User: The target is large ribosomal subunit protein bL17 from unclassified Elusimicrobiota: MIKNRGSRKLSVTSAHRRSLLRNLATSLFLHEKITTTLAKAKEVSGFSERLITVAGRKDVNAKRAVAKEISNKEVMKKLFEVLVPRYEGRKGGFTRIYKLGTRKGDRASTAIIQLLA

The starting minibinder is: DIPFALAAHEEFGDVIDMVVQVGNRQIIQLDADISVRELRDMLRKLRRFLRRNRDRDIKVIIPLAPDADPEVERIVREFARRNGQVTAKILQ

Predicted structure:
Amino acid sequence: MIKNRGSRKLSVTSAHRRSLLRNLATSLFLHEKITTTLAKAKEVSGFSERLITVAGRKDVNAKRAVAKEISNKEVMKKLFEVLVPRYEGRKGGFTRIYKLGTRKGDRASTAIIQLLA
Amino acid sequence: DIPFALAAHEEFGDVIDMVVQVGNRQIIQLDADISVRELRDMLRKLRRFLRRNRDRDIKVIIPLAPDADPEVERIVREFARRNGQVTAKILQ
């Protein structure tokens, strides 16, 4: 694979990007509020909300599917025992993104992403 | 701490994955999927940033992909060994 090496570009490989999303989602579930770039917040919002939806099925297949993405056992337990019950009956919208300050030029905006209480 | 999170993002830009506060501890995660030259520049900035913020409880995590460049992994692990606030972490 050939990377486009602009001045500050990060890897665009599918494997690395997936590992990043898994790590960010794990941290979001564990801490419920993280600060990141706006672009990463948007990506992890979709990814994490989909994981909550899948976990909502509560069966063995749901556990297996989520386990492919979340390896942290504490977070797996929290997802099924705390987060899924918290959002029972809700169809999506489990996260909120708040933009922090404006950065100009080629720098990414900073954002908070947090789980709904 | 929003001012701290903004300062970290200003220092590290797109290399920053996230900042999270846990109690009085600030946790910064930095992406090391960059060139060796860019990595060395990032680590030099990190050393300076940590010295500038020595009054804060800061932990830095530098995740490494399982297929990371061996030279990048070596540099990160050596830096973490010499800087107790820094931990290398293998991503799944």

Where do they meet?

Reply: The binder's first strand pairs with the target backbone through V19 and target T35. Along that strand, D17 forms a salt bridge with target K40, and M18 rests against target L24, S27 and I34. The binder's first helix covers target T35, L100, T110 and I112, while its C-terminal loop reaches target S19 and N23. All structures and binding effects here are computed, not measured. Each mutant is compared with the reference, the best design up to that point.

User: What do L6F and E38R do together?

Reply: They are predicted to be neutral, so the reference stays. In the first helix, F6 keeps the leucine's contact with target L100 but loses target T110. Position 38, in the second helix, has no lasting target contact with either side chain.

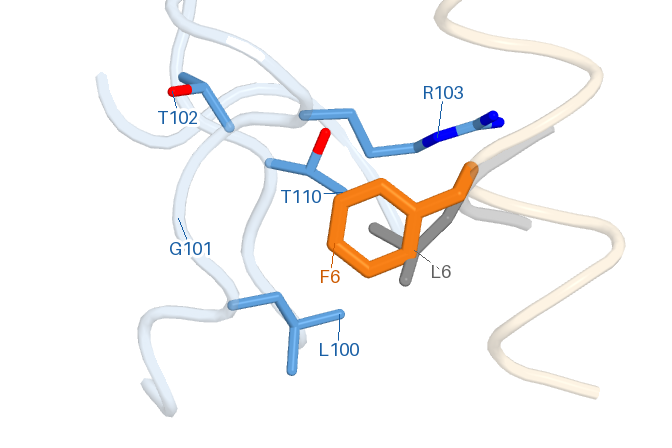
L6F near target L100 and T110, with the old side chain gray, the new one orange and target residues blue. In every panel, a dashed line is a polar contact in that particular model; the text goes by what most predictions agree on, which may be fewer bonds.

User: What about V22D?

Reply: The predicted effect is positive, and this mutant becomes the reference. In the first strand, V22 only grazes target H31, whereas D22 settles against it. A carboxylate may suit that polar ring better than valine does.

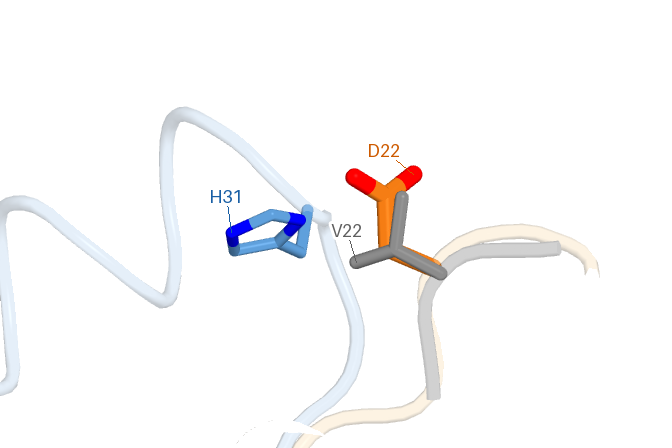
V22D beside target H31.

User: How does D17I fare?

Reply: It is a far poorer predicted binder. D17 touches target L20, makes a backbone hydrogen bond with target T36 and pairs with target K40. Isoleucine cannot form that salt bridge, a plausible cause, but the mutant has no reliable pose to inspect.

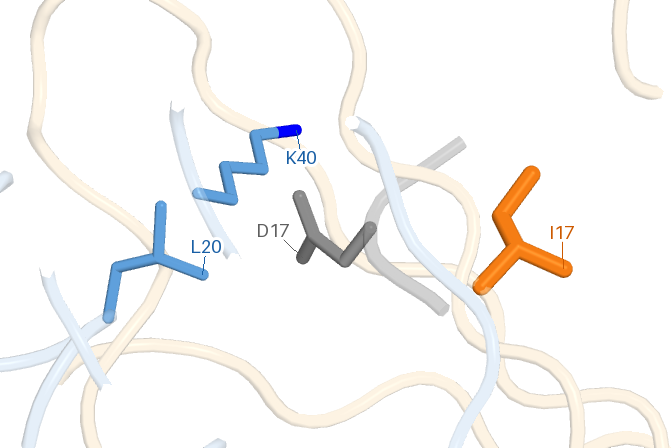
D17I overlaid on the reference pose, with target L20 and K40.

User: And L6S, in the first helix?

Reply: This change is predicted to weaken binding greatly. L6 lies against target L100 and T110, but serine hardly reaches the former, and the binder shifts. A small polar side chain probably leaves this patch poorly covered.

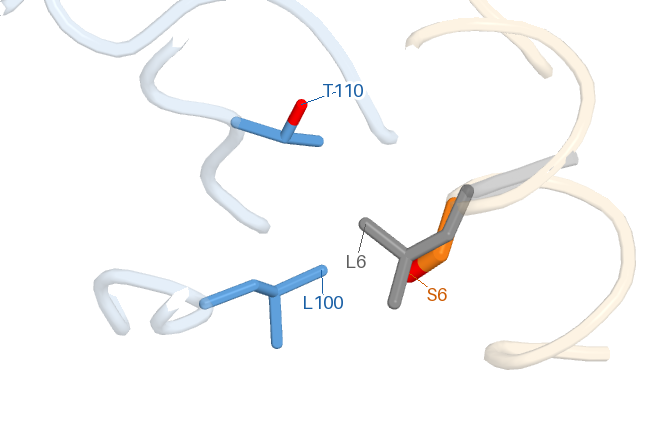
L6S with target L100 and T110.

User: What happens with D31R?

Reply: Predicted binding is about the same, and the change is not kept. In the reference, D31 on the second strand has no stable target contact. R31 puts a positive charge near target K40, while binder E10 gains contact with target R103, so a penalty and a gain may cancel.

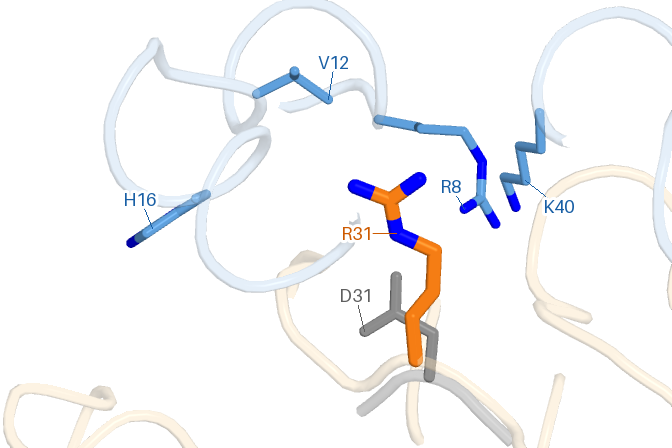
D31R among target R8, V12, H16 and K40.

User: What does M18L do?

Reply: It is predicted to diminish binding. Methionine reaches from the first strand to target L24, S27 and I34, of which leucine retains only L24. Both are hydrophobic, so the longer, flexible chain seems to fit this surface better.

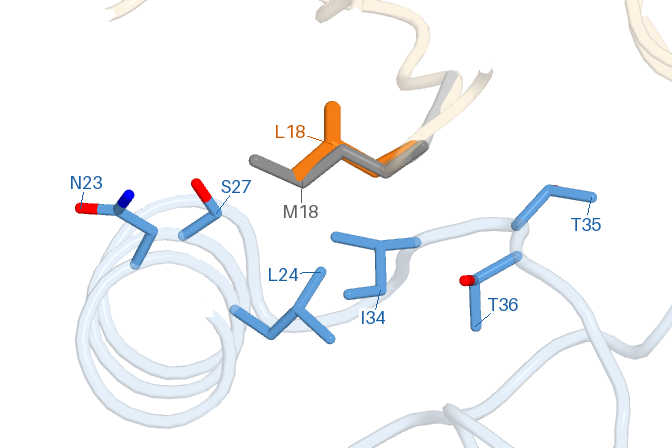
M18L with target L24, S27 and I34.

User: How about D17V?

Reply: The predicted effect is strongly negative. Valine keeps the backbone bond with target T36 and touches target L20 and L24, but the salt bridge is gone. The pose moves, and binder I16 loses its backbone bond with target K40. Extra nonpolar contact apparently cannot replace the charge pair.

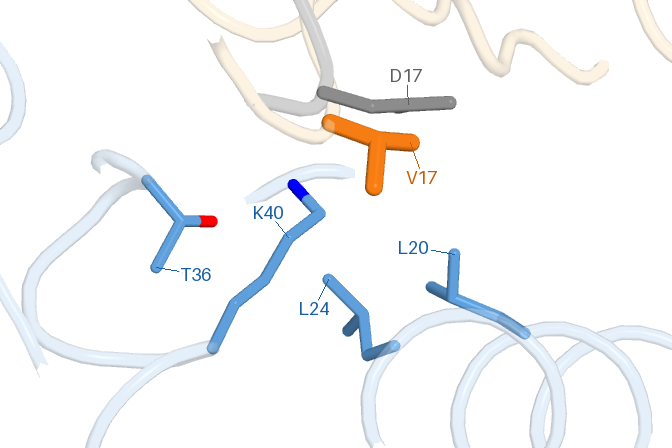
D17V with target L20, L24, T36 and K40.

User: And D17K?

Reply: This mutant is a much poorer predicted binder. Lysine stretches along target L20, N23 and L24 and hydrogen-bonds to that asparagine, yet the binder is displaced. Replacing the acidic partner of target K40 with another positive charge likely outweighs the new contacts.

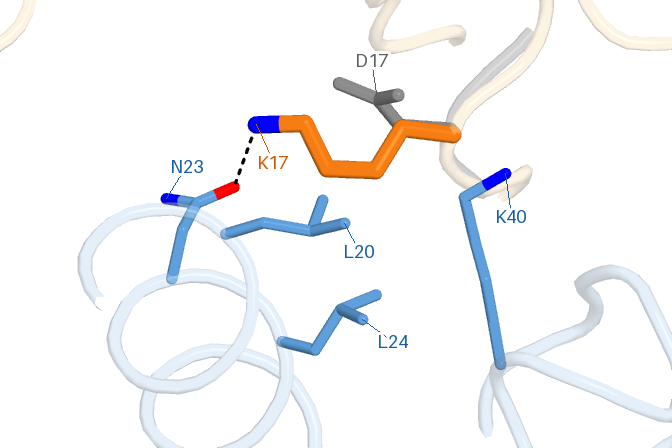
D17K with target L20, N23, L24 and K40.

User: What is the effect of V19D?

Reply: It is predicted to be highly deleterious. V19 pairs backbone to backbone with target T35, and no dependable pose emerges for the mutant. Aspartate favors strands much less than valine does, so it may disturb the pairing even though that bond uses no side-chain atoms.

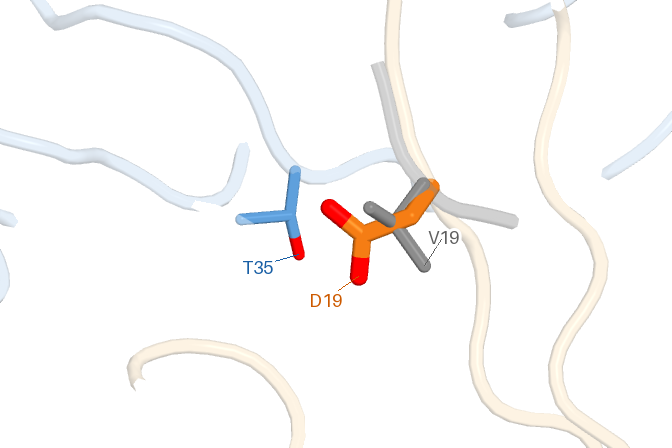
V19D beside target T35.

User: What about H9F?

Reply: It is predicted to strengthen binding and is carried forward. In the reference, H9 on the first helix touches target R103 and makes a backbone bond with it. F9 instead lies across target T35, T36, T37 and T110. Threonines carry methyl groups as well as hydroxyls, which may make this cluster a good seat for a nonpolar ring.

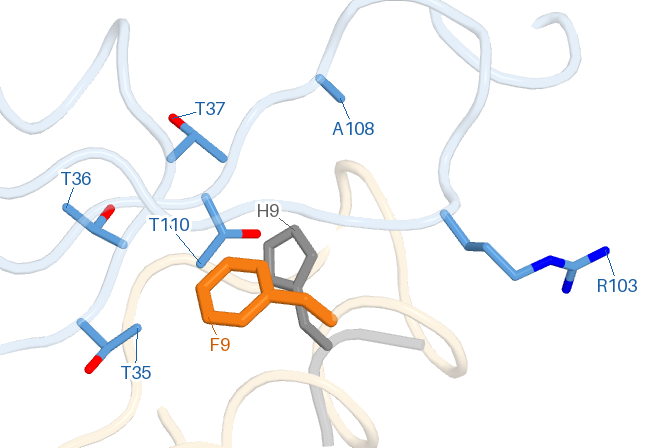
H9F with target T35, T36, T37, R103 and T110.

User: How do D33N and L91D fare together?

Reply: The pair gives a better predicted binder, which becomes the reference. Both positions lie in loops. N33 touches target H16 as D33 did. D91 stays against target S19 and hydrogen-bonds to target N23, which loses its bond with binder Q29. Neither change is tested alone, so the credit cannot be assigned.

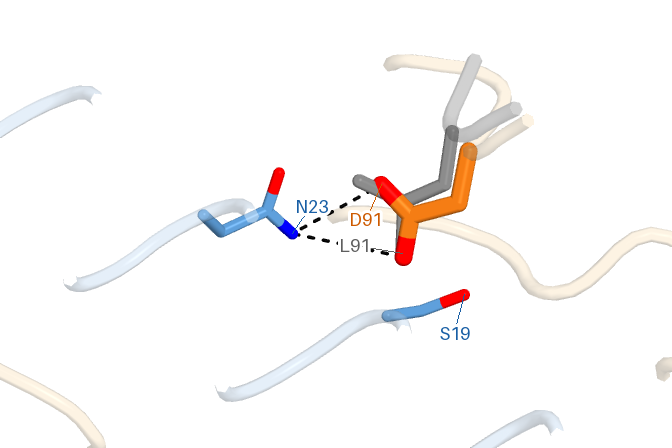
L91D with target S19 and N23.

User: And P63L with D91L?

Reply: Together they are predicted to boost binding, and both enter the reference. L63, in the third strand, only brushes target L20 and N23, much as proline brushes the latter. The restored L91 nestles against target S19, L20 and N23, and binder Q29 regains its bond with that asparagine. Better nonpolar cover around target L20 may help, though the two contributions cannot be separated.

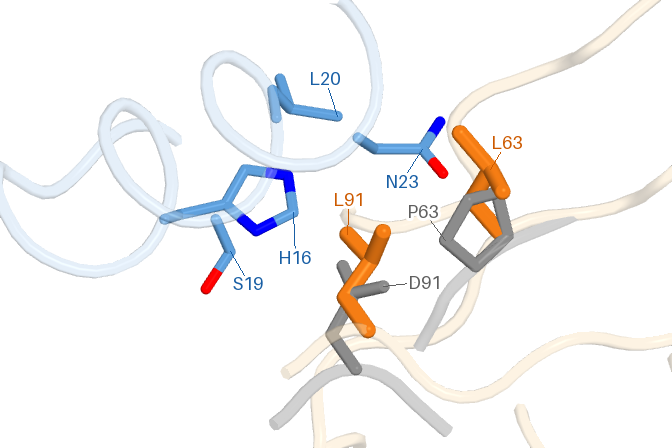
D91L and P63L with target H16, S19, L20 and N23.

User: What do F9N and L91F do?

Reply: Their predicted effect is sharply negative. N9 keeps target R103 and T110 but gives up the ring's contacts with target T35 and T36. F91 trades target N23 for target H16, and binder K89 also loses its bond with target N23. Either site could account for the drop.

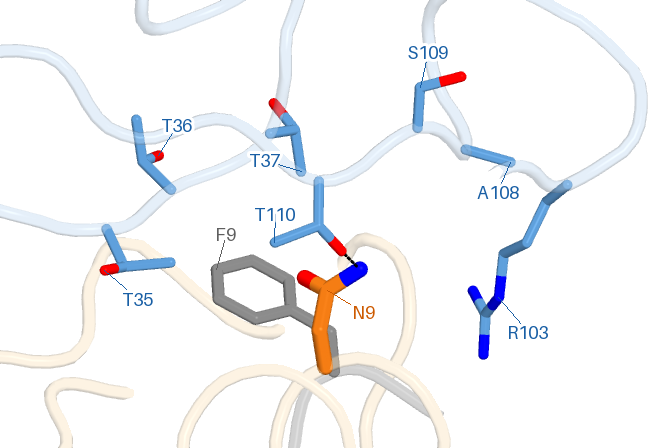
F9N with target T35, T36, R103 and T110.

User: What about F9N with M18E?

Reply: This combination is predicted to weaken binding severely, and its pose is too uncertain to read. It removes the ring from the target's threonines and puts a charge where M18 meets target N23, L24 and S27. Losing nonpolar contact at both places is a reasonable explanation.

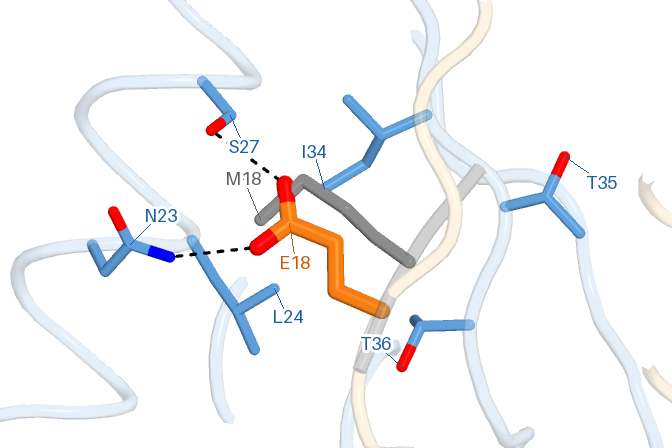
M18E with target N23, L24, S27 and I34.

User: How does N33R fare?

Reply: It is a far poorer predicted binder. N33 rests on target H16, whereas arginine merely skims target R8 and H16. The binder moves, and its helix residues I2 and A5 lose their contacts. A long, positive side chain may be a poor match for this basic region.

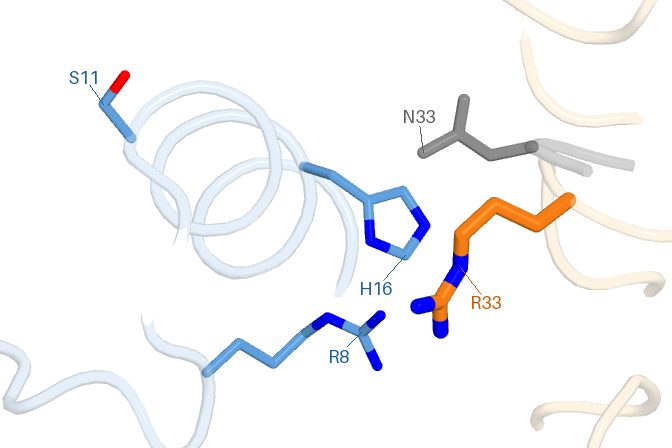
N33R with target R8, S11 and H16.

User: And F9Y with L63K?

Reply: The pair is predicted to be deleterious. Y9 covers the same target threonines as F9 but lacks the backbone bond with target R103. K63 hardly meets target L20, while binder D31 loses contact with that leucine and binder K89 loses its bond with target N23. The added hydroxyl, the added charge or both could be responsible.

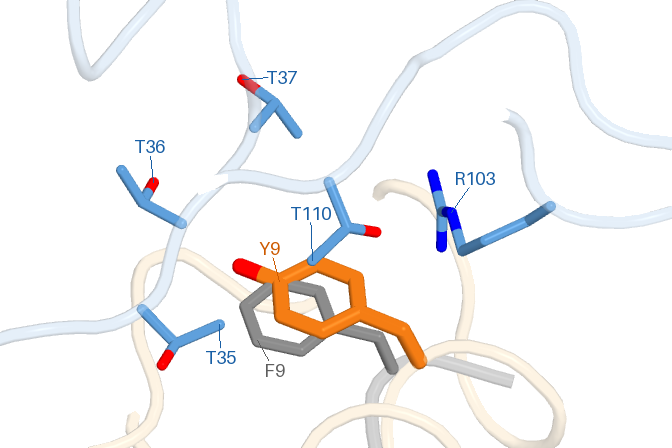
F9Y with target T35, T36, R103 and T110.

User: What does D17N do?

Reply: It is predicted to diminish binding greatly. Asparagine keeps the backbone bond with target T36, but the salt bridge to target K40 becomes an ordinary hydrogen bond. The pose changes, and binder I2 and A5 lose their contacts. Since the two side chains are nearly the same size, charge is probably what matters.

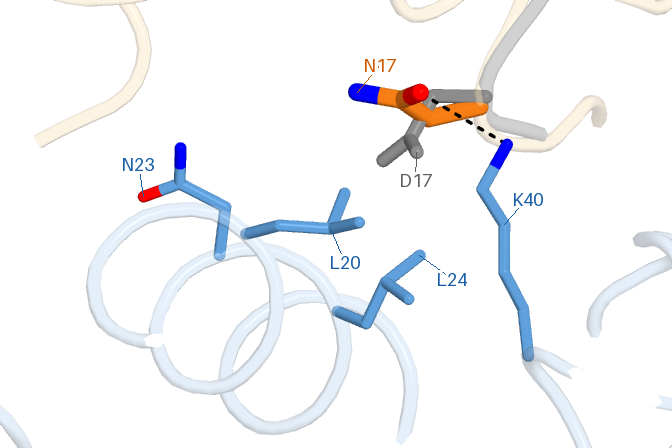
D17N with target L20, N23, L24 and K40.

User: What about D17A with N33D?

Reply: The predicted effect is strongly negative. A17 retains only the backbone bond with target T36, and residue 33 moves from target H16 to target K9 as the binder shifts. The missing salt bridge fits the other results at position 17, although N33D may contribute.

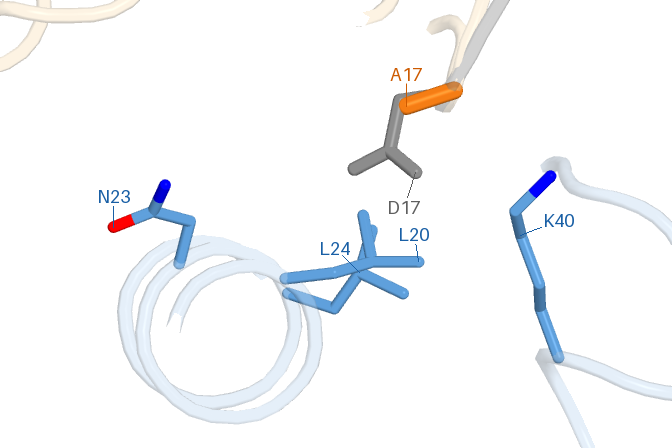
D17A with target L20, N23, L24 and K40.

User: Which design is best overall?

Reply: The design carrying H9F, V22D, D33N and P63L, with leucine back at position 91, is a far better predicted binder than the start, and its interface is modelled with confidence.

Its sequence is: DIPFALAAFEEFGDVIDMVVQDGNRQIIQLDANISVRELRDMLRKLRRFLRRNRDRDIKVIILLAPDADPEVERIVREFARRNGQVTAKILQ

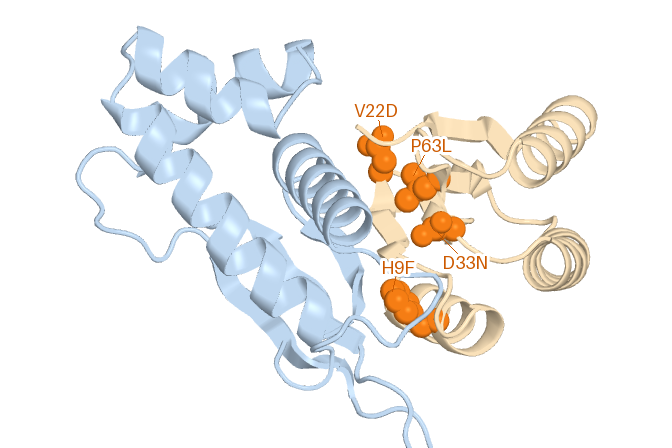
The whole complex, with the target pale blue, the binder pale orange and side chains that differ from the start as orange spheres.

User: What does this target want from a binder?

Reply: The predictions favor a binder strand paired with target T35, carrying aspartate at 17 for target K40, flexible methionine at 18 for target L24 and S27, and strand-forming valine at 19. Aspartate at 22 is preferred to valine beside target H31.

On the binder's first helix, they favor phenylalanine at 9 over the target's threonines and a large hydrophobic residue at 6 against target L100. Asparagine at 33 and leucines at 63 and 91 suit the target helix running through H16 to N23, though their gains come only from paired changes.

The predictions argue against removing the negative charge at 17, even with asparagine, and against serine at 6, leucine at 18, aspartate at 19 and arginine at 33. Asparagine or tyrosine at 9, glutamate at 18, lysine at 63 and phenylalanine at 91 also deserve caution, with the caveat that each appears only alongside another change.